Substitutions in a minibinder against a clostridial GNAT family acetyltransferase

The starting design is a helical minibinder of 76 residues that rests against a GNAT family acetyltransferase from Clostridia, mainly through its second, fourth and fifth helices. Nothing here is measured: every structure and every effect on binding is a computed prediction.

Target sequence: MLELKDFMPVNFLKKEKFTGSHNGMRFRMEKLDLDGEDGPRLGVTIWPEPYGYDATPEEEKEQQILSFDADGIAKGVDWLNEQFEGQKARWKAVSRG

Starting design: SPPLSVAEALAIIRGNPELRALFDRFKAELAELADDEQAARTSLRQIVLMALEQYWDEAGPNTHEVRRIIRRFFLQ

Computed backbone of the complex, before any changes:
Amino acid sequence: MLELKDFMPVNFLKKEKFTGSHNGMRFRMEKLDLDGEDGPRLGVTIWPEPYGYDATPEEEKEQQILSFDADGIAKGVDWLNEQFEGQKARWKAVSRG
Amino acid sequence: SPPLSVAEALAIIRGNPELRALFDRFKAELAELADDEQAARTSLRQIVLMALEQYWDEAGPNTHEVRRIIRRFFLQ
Repeated sequence: MLELKDFMPVNFLKKEKFTGSHNGMRFRMEKLDLDGEDGPRLGVTIWPEPYGYDATPEEEKEQQILSFDADGIAKGVDWLNEQFEGQKARWKAVSRG
Repeated sequence: SPPLSVAEALAIIRGNPELRALFDRFKAELAELADDEQAARTSLRQIVLMALEQYWDEAGPNTHEVRRIIRRFFLQ
């Protein structure tokens, strides 16, 4: 399972994206500036291996939008674990090395 | 393939300019956040992994090599 202690804090995400992978599921946490909103949001995106974010078709990506703070990051990790367990066949199909 | 140590992963990073730039950038930015308890606890192993994972995002067509390296790194 993905654990919060292995993720980056809000101040890191102000400047960088955090990308990782978990048994066939690729993911990214990033700061988003959404139209019509006064501050940044946290975007958490998942997609299947083998390609990186830019090379993966948009229809294969799923995104959750959360608050840009520690609570949002914690909820993002929970969402990643939910998506991993909820789509397990999808990730197993692509997880061989 | 046997597990990849942190030292072996560092050698791969040092031999690839793009990986080295990512690693150095992440290390420098985490050093600027030294007052942040979570950032201060980030291990060398974690920085190596972050560089490899970000490189995979940017690698384009050469994903198989990076994927193999990361998988070996997780196996330890």

Binder helix 2 lays Phe26, Leu30 and Leu33 against the target's Phe12, with charged side chains facing target Lys15 and Glu16. Helix 4 crosses the target's strands, where binder Glu53 and Asp57 pair with target Arg26. Helix 5 meets the target loop from Glu49 to Tyr51. Each mutant is compared with the parent sequence, meaning the best design so far, and all substitutions are in the binder.

1. Q: If we swap in Arg68Leu, does the binder hold the target any differently? A: Not really; predicted binding is about the same. Neither side chain at this helix 5 position makes a lasting contact with the target. The starting design remains the parent sequence.

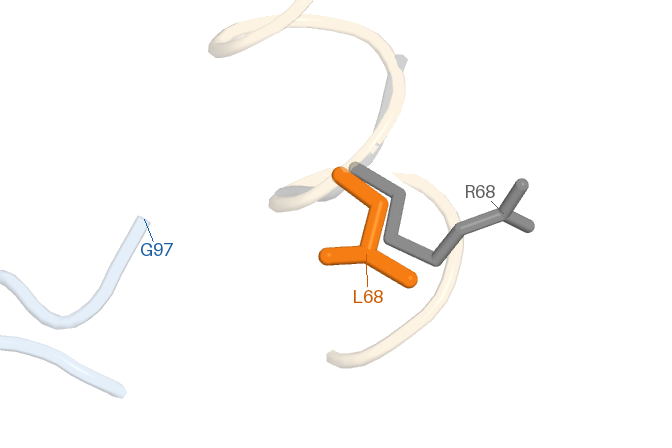
Arg68Leu near target Gly97, with the old side chain in gray, the new one in orange and the target in blue. The close-ups each come from a single predicted structure, whose polar contacts are dashed; the text follows the consensus of the predictions, so the two can differ.

2. Q: Is Ile70Val worth synthesizing if the goal is tighter binding? A: Likely so, as predicted binding improves. Both residues, on helix 5, only graze target Ser21, so the contacts do not explain the gain. Val70 joins the parent sequence.

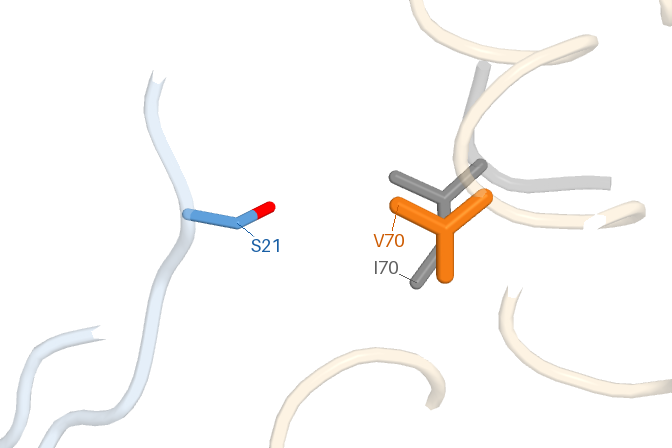
Ile70Val beside target Ser21.

3. Q: Is Leu30Val with Asp57Glu predicted to strengthen or weaken binding? A: Neither; it stays about the same. On helix 2, the shorter Val30 gives up target Phe12 and just brushes Met8. On helix 4, Glu57 keeps the salt bridge to target Arg26 and the hydrogen bond to the Tyr53 backbone, though not the one to Thr19. Retaining the charge may be what makes that exchange tolerable. Neither substitution is kept.

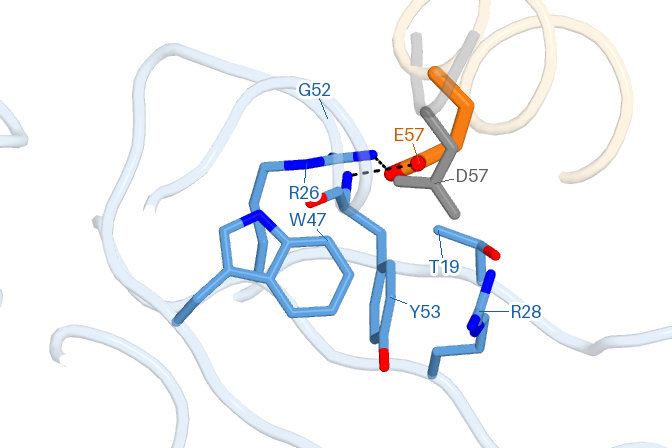
Asp57Glu among target Thr19, Arg26, Trp47 and Tyr53.

4. Q: Up, down or flat: how does Glu58Asp affect predicted binding? A: Flat. Shortening this helix 4 side chain removes only a glancing contact with target Asp54. Next door, binder Asp57 trades its hydrogen bond to target Thr19 for a salt bridge to target Arg28. The parent sequence stands.

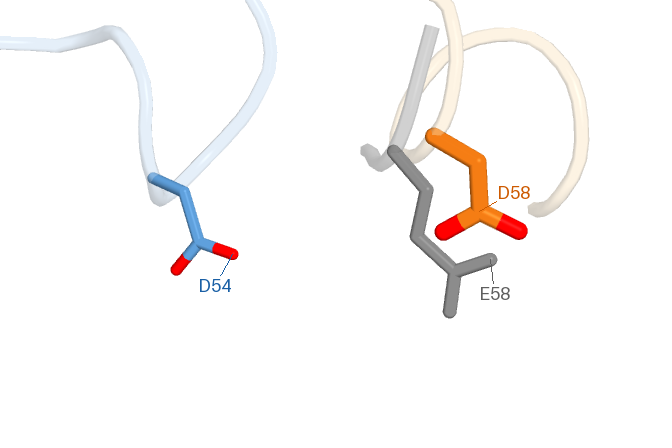
Glu58Asp near target Asp54.

5. Q: Does Phe26Gly leave affinity intact? A: No, predicted affinity drops. The helix 2 ring lies against target Phe12 and Glu16, whereas glycine hardly reaches Phe12. Elsewhere, binder Gln46 loses its hydrogen bond, and binder Asp57 switches from target Arg26 to Arg28. Lost packing and glycine's poor fit in helices are both plausible causes. Phe26 stays.

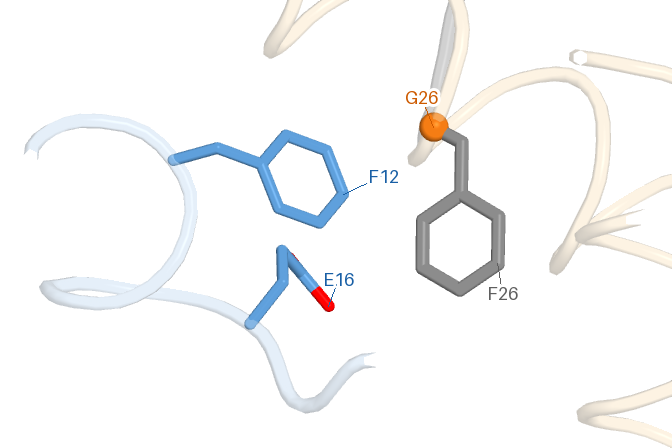
Phe26Gly facing target Phe12 and Glu16.

6. Q: With Leu30Ile swapped in, does the binder's hold change? A: Not appreciably, in the model. Isoleucine keeps the contact with target Phe12 and adds target Met8, suggesting that either hydrophobic shape suits this patch. The parent sequence retains Leu30.

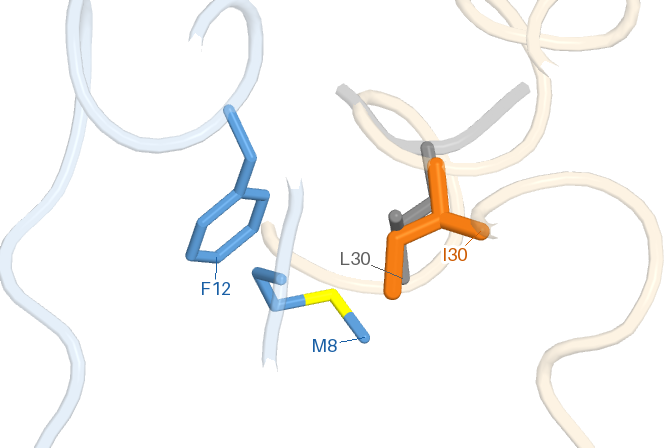
Leu30Ile with target Met8 and Phe12.

7. Q: Is Thr63Ile worth making for tighter binding? A: No, it is predicted to bind worse. Threonine on helix 5 rests against target Tyr51, and isoleucine touches target Pro50 as well, so no lost contact accounts for the result. A small polar group may suit the edge of this loop better. Thr63 stays.

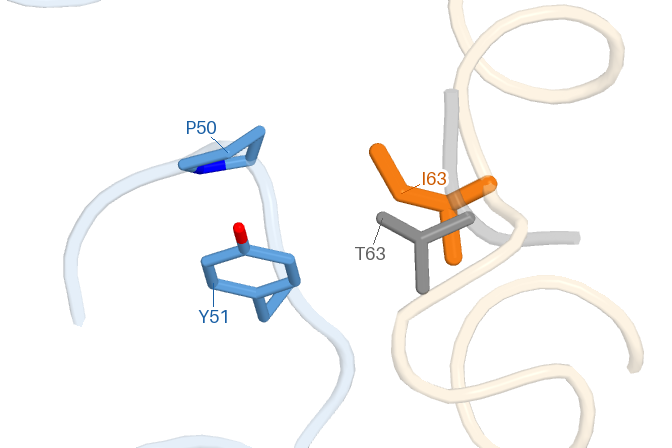
Thr63Ile against target Pro50 and Tyr51.

8. Q: Should Gln38Leu with Asp57Leu strengthen or weaken binding? A: The pair is predicted to weaken it greatly. On helix 3, Leu38 still meets target Pro9 but cannot hydrogen-bond to the backbone of target Leu4 and Phe7. Leu57 keeps only packing against target Tyr53, losing the Arg26 salt bridge, the Trp47 contact and aspartate's hydrogen bonds. Stripping away polar partners probably does the damage, though this mutant cannot apportion it. Both substitutions are dropped.

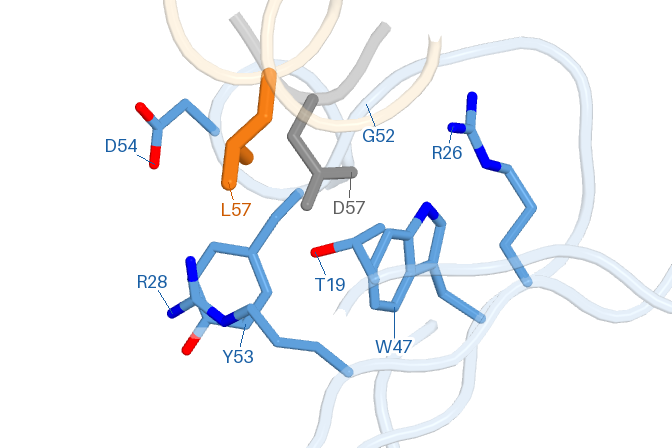
Asp57Leu among target Thr19, Arg26, Trp47 and Tyr53.

9. Q: Up, down or flat: where does Leu19Met send predicted binding? A: Up. Neither residue at this helix 2 position has a persistent target contact, so the interface offers no explanation; methionine may act through the binder's own packing. The parent sequence now carries Met19 and Val70.

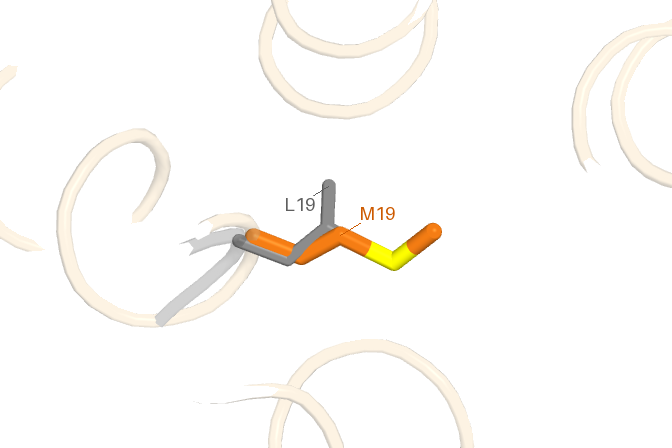
Leu19Met, with no target residue close enough to be drawn.

10. Q: Is affinity unchanged by Val70Ser? A: No, predicted affinity falls sharply. Serine skims target Ser21 just as valine does, but binder Glu53 and Arg71 lose hydrogen bonds to the backbones of target Ser21 and Val94, while binder Gln54 gains one to target Thr19. A small hydrophobic residue here may help position the neighboring helices. Val70 stays.

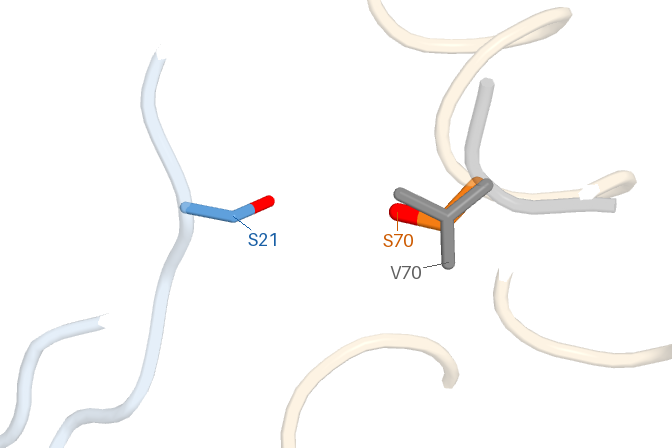
Val70Ser beside target Ser21.

11. Q: If we swap in Met50Ile and Asp57Phe, does the binder hold on differently? A: Yes, its predicted hold is far weaker. Methionine on helix 4 spans target Met8, Phe12 and Phe18, while isoleucine reaches only Phe18. Phe57 packs broadly, against target Thr19, Arg28, Trp47 and Tyr53, but forfeits the salt bridge to Arg26. Either loss could matter, and neither substitution is carried forward.

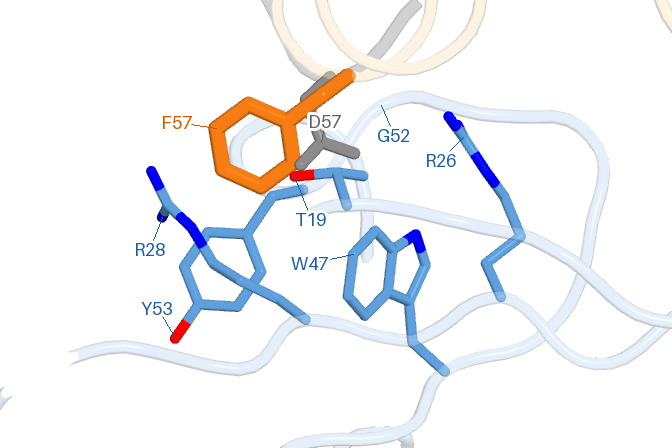
Asp57Phe among target Thr19, Arg26, Arg28, Trp47 and Tyr53.

12. Q: Does Arg71Gln merit synthesis as a tighter binder? A: Probably not; predicted binding looks unchanged. Arginine on helix 5 pairs with target Glu49 and hydrogen-bonds to the backbone of target Val94 and Ser95, whereas glutamine makes only faint contact. These bonds may add little because water competes for them. Arg71 stays.

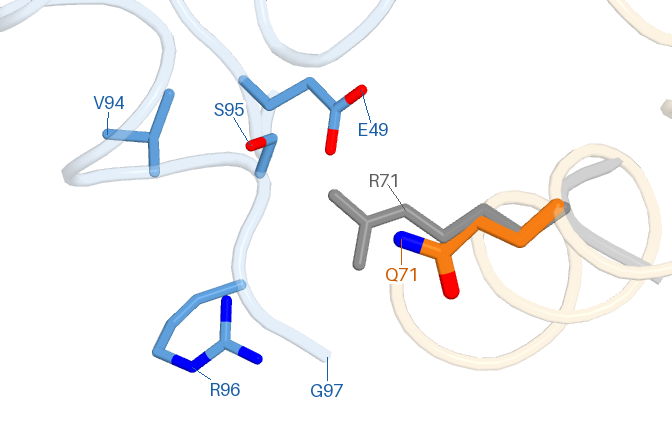
Arg71Gln near target Glu49, Val94 and Ser95.

13. Q: Is Asp36Ile expected to strengthen or weaken binding? A: Neither; the prediction is about level. This loop position lets go of target Pro9, binder Glu32 loses its salt bridge and binder Gln38 its hydrogen bonds, while binder Glu37 gains a bond to target Asn11. This end of the interface seems to tolerate rearrangement. The parent sequence is unchanged.

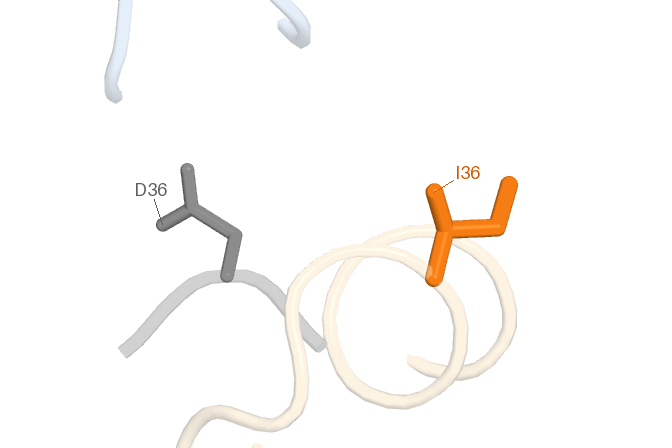
Asp36Ile with the old binder laid onto the new pose and no target residue near enough to be drawn.

14. Q: Up, down or flat: what do Arg67Val and Phe74Leu together do to predicted binding? A: Down, by a lot. Arg67 lies against target Pro50, pairs with target Glu49 and bonds to the target's Val94 backbone; valine does none of this. Further along helix 5, Leu74 loses a marginal contact with target Ser21. Binder Arg68 picks up Glu49, but binder Gln38, Gln46 and Glu53 shed contacts. Losing Arg67 looks the likelier cause, although it is not tested alone. Both substitutions are dropped.

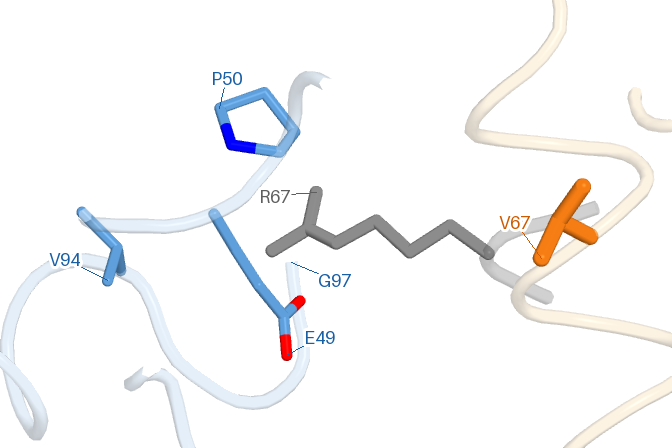
Arg67Val near target Glu49, Pro50 and Val94.

15. Q: Does Phe26Tyr with Gln38Ala leave affinity intact? A: Yes, predicted affinity holds. Tyrosine preserves the ring's packing against target Phe12 and Glu16. Alanine still touches target Pro9 without glutamine's hydrogen bonds, which suggests that those bonds are dispensable and that Asp57Leu is the costlier half of mutant 8. The parent sequence stands.

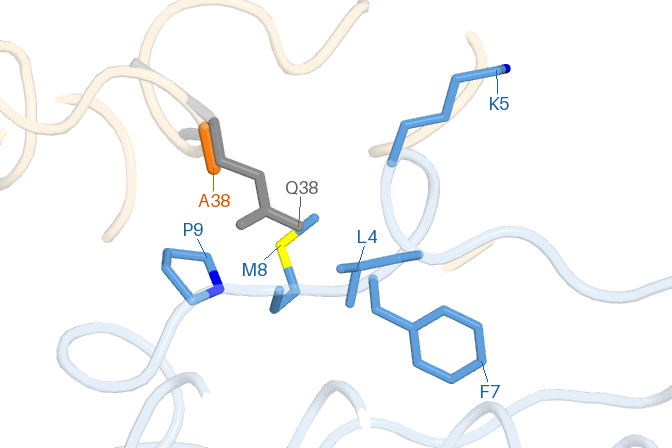
Gln38Ala beside target Leu4, Phe7 and Pro9.

16. Q: Does swapping in Gln54Arg alter the binder's hold? A: Not really, by prediction. This helix 4 arginine keeps the contact with target Thr19 and gains a salt bridge to target Glu16, but it also approaches the target's positive Lys17 and Arg28, and binder Phe26 slips off target Phe12. The effects may cancel. Gln54 stays.

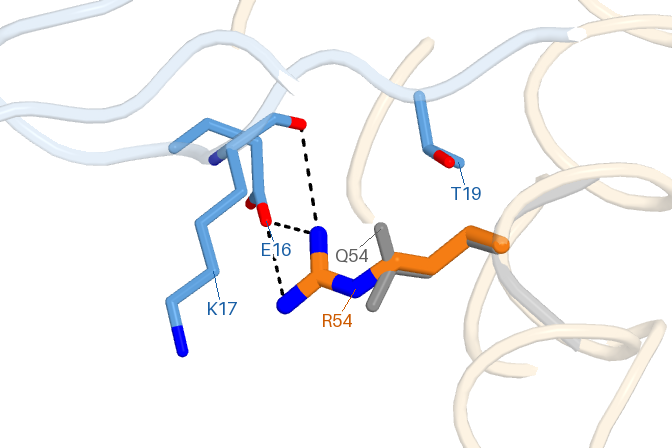
Gln54Arg with target Glu16, Lys17 and Thr19.

17. Q: Is Arg71Lys worth synthesizing for tighter binding? A: Probably not; computed binding is much the same. Lysine retains the salt bridge to target Glu49 and the bond to the target's Ser95 backbone. As with glutamine, the position appears permissive. The substitution is not kept.

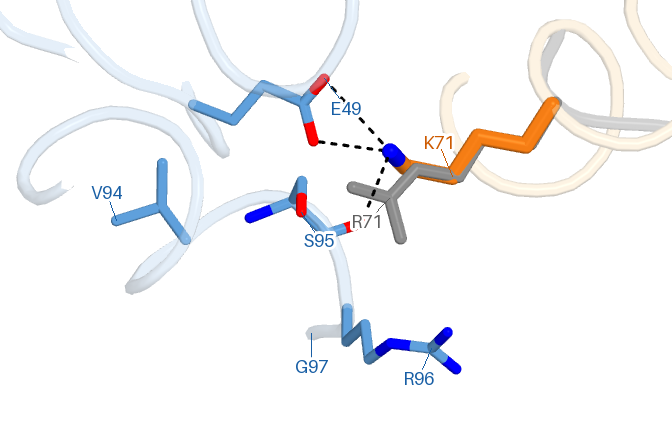
Arg71Lys near target Glu49, Val94 and Ser95.

18. Q: Is Glu29Leu with Phe74Lys predicted to strengthen or weaken binding? A: To strengthen it. On helix 2, Leu29 removes a negative charge from beside target Glu16 and nestles against target Phe12, Lys15 and Glu16. Lys74 hydrogen-bonds to both the side chain and backbone of target Ser21, which phenylalanine scarcely reaches. Both changes look favorable, and their shares cannot be separated. Both are kept.

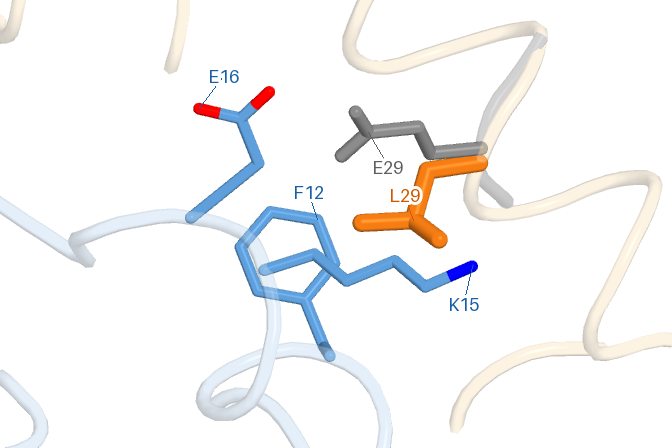
Glu29Leu against target Phe12, Lys15 and Glu16.

The best design overall is mutant 18, which carries Leu19Met, Glu29Leu, Ile70Val and Phe74Lys. It is predicted to bind far better than the starting design, and its interface is modelled with confidence.

Final design: SPPLSVAEALAIIRGNPEMRALFDRFKALLAELADDEQAARTSLRQIVLMALEQYWDEAGPNTHEVRRIVRRFKLQ

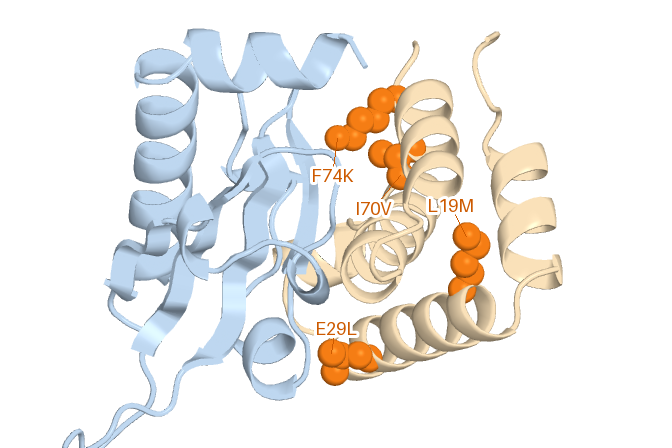
The whole final complex, with the target in pale blue, the binder in pale orange and the side chains that differ from the start as orange spheres.

The predictions favor hydrophobic cover around the target's Met8, Phe12 and Phe18: an aromatic ring at binder position 26, leucine or isoleucine at 30 and, on evidence from paired substitutions, leucine at 29 and methionine at 50. Across the target's strands and the adjoining loop they favor polar partners. Binder Glu53, never varied, and an acid at 57 face target Arg26, binder Arg67 meets target Glu49, and binder Lys74 bonds to target Ser21, though positions 57, 67 and 74 are also tested only in pairs. Away from close contact, the binder does best with methionine at 19 and valine at 70.

The predictions disfavor glycine at binder position 26, isoleucine at 63 and serine at 70, along with the combinations that put a hydrophobic residue in place of Asp57 or Arg67. The substitutions tried at 36, 54, 58, 68 and 71 make little predicted difference, so a contact gained or lost at those positions is a poor guide to modelled binding.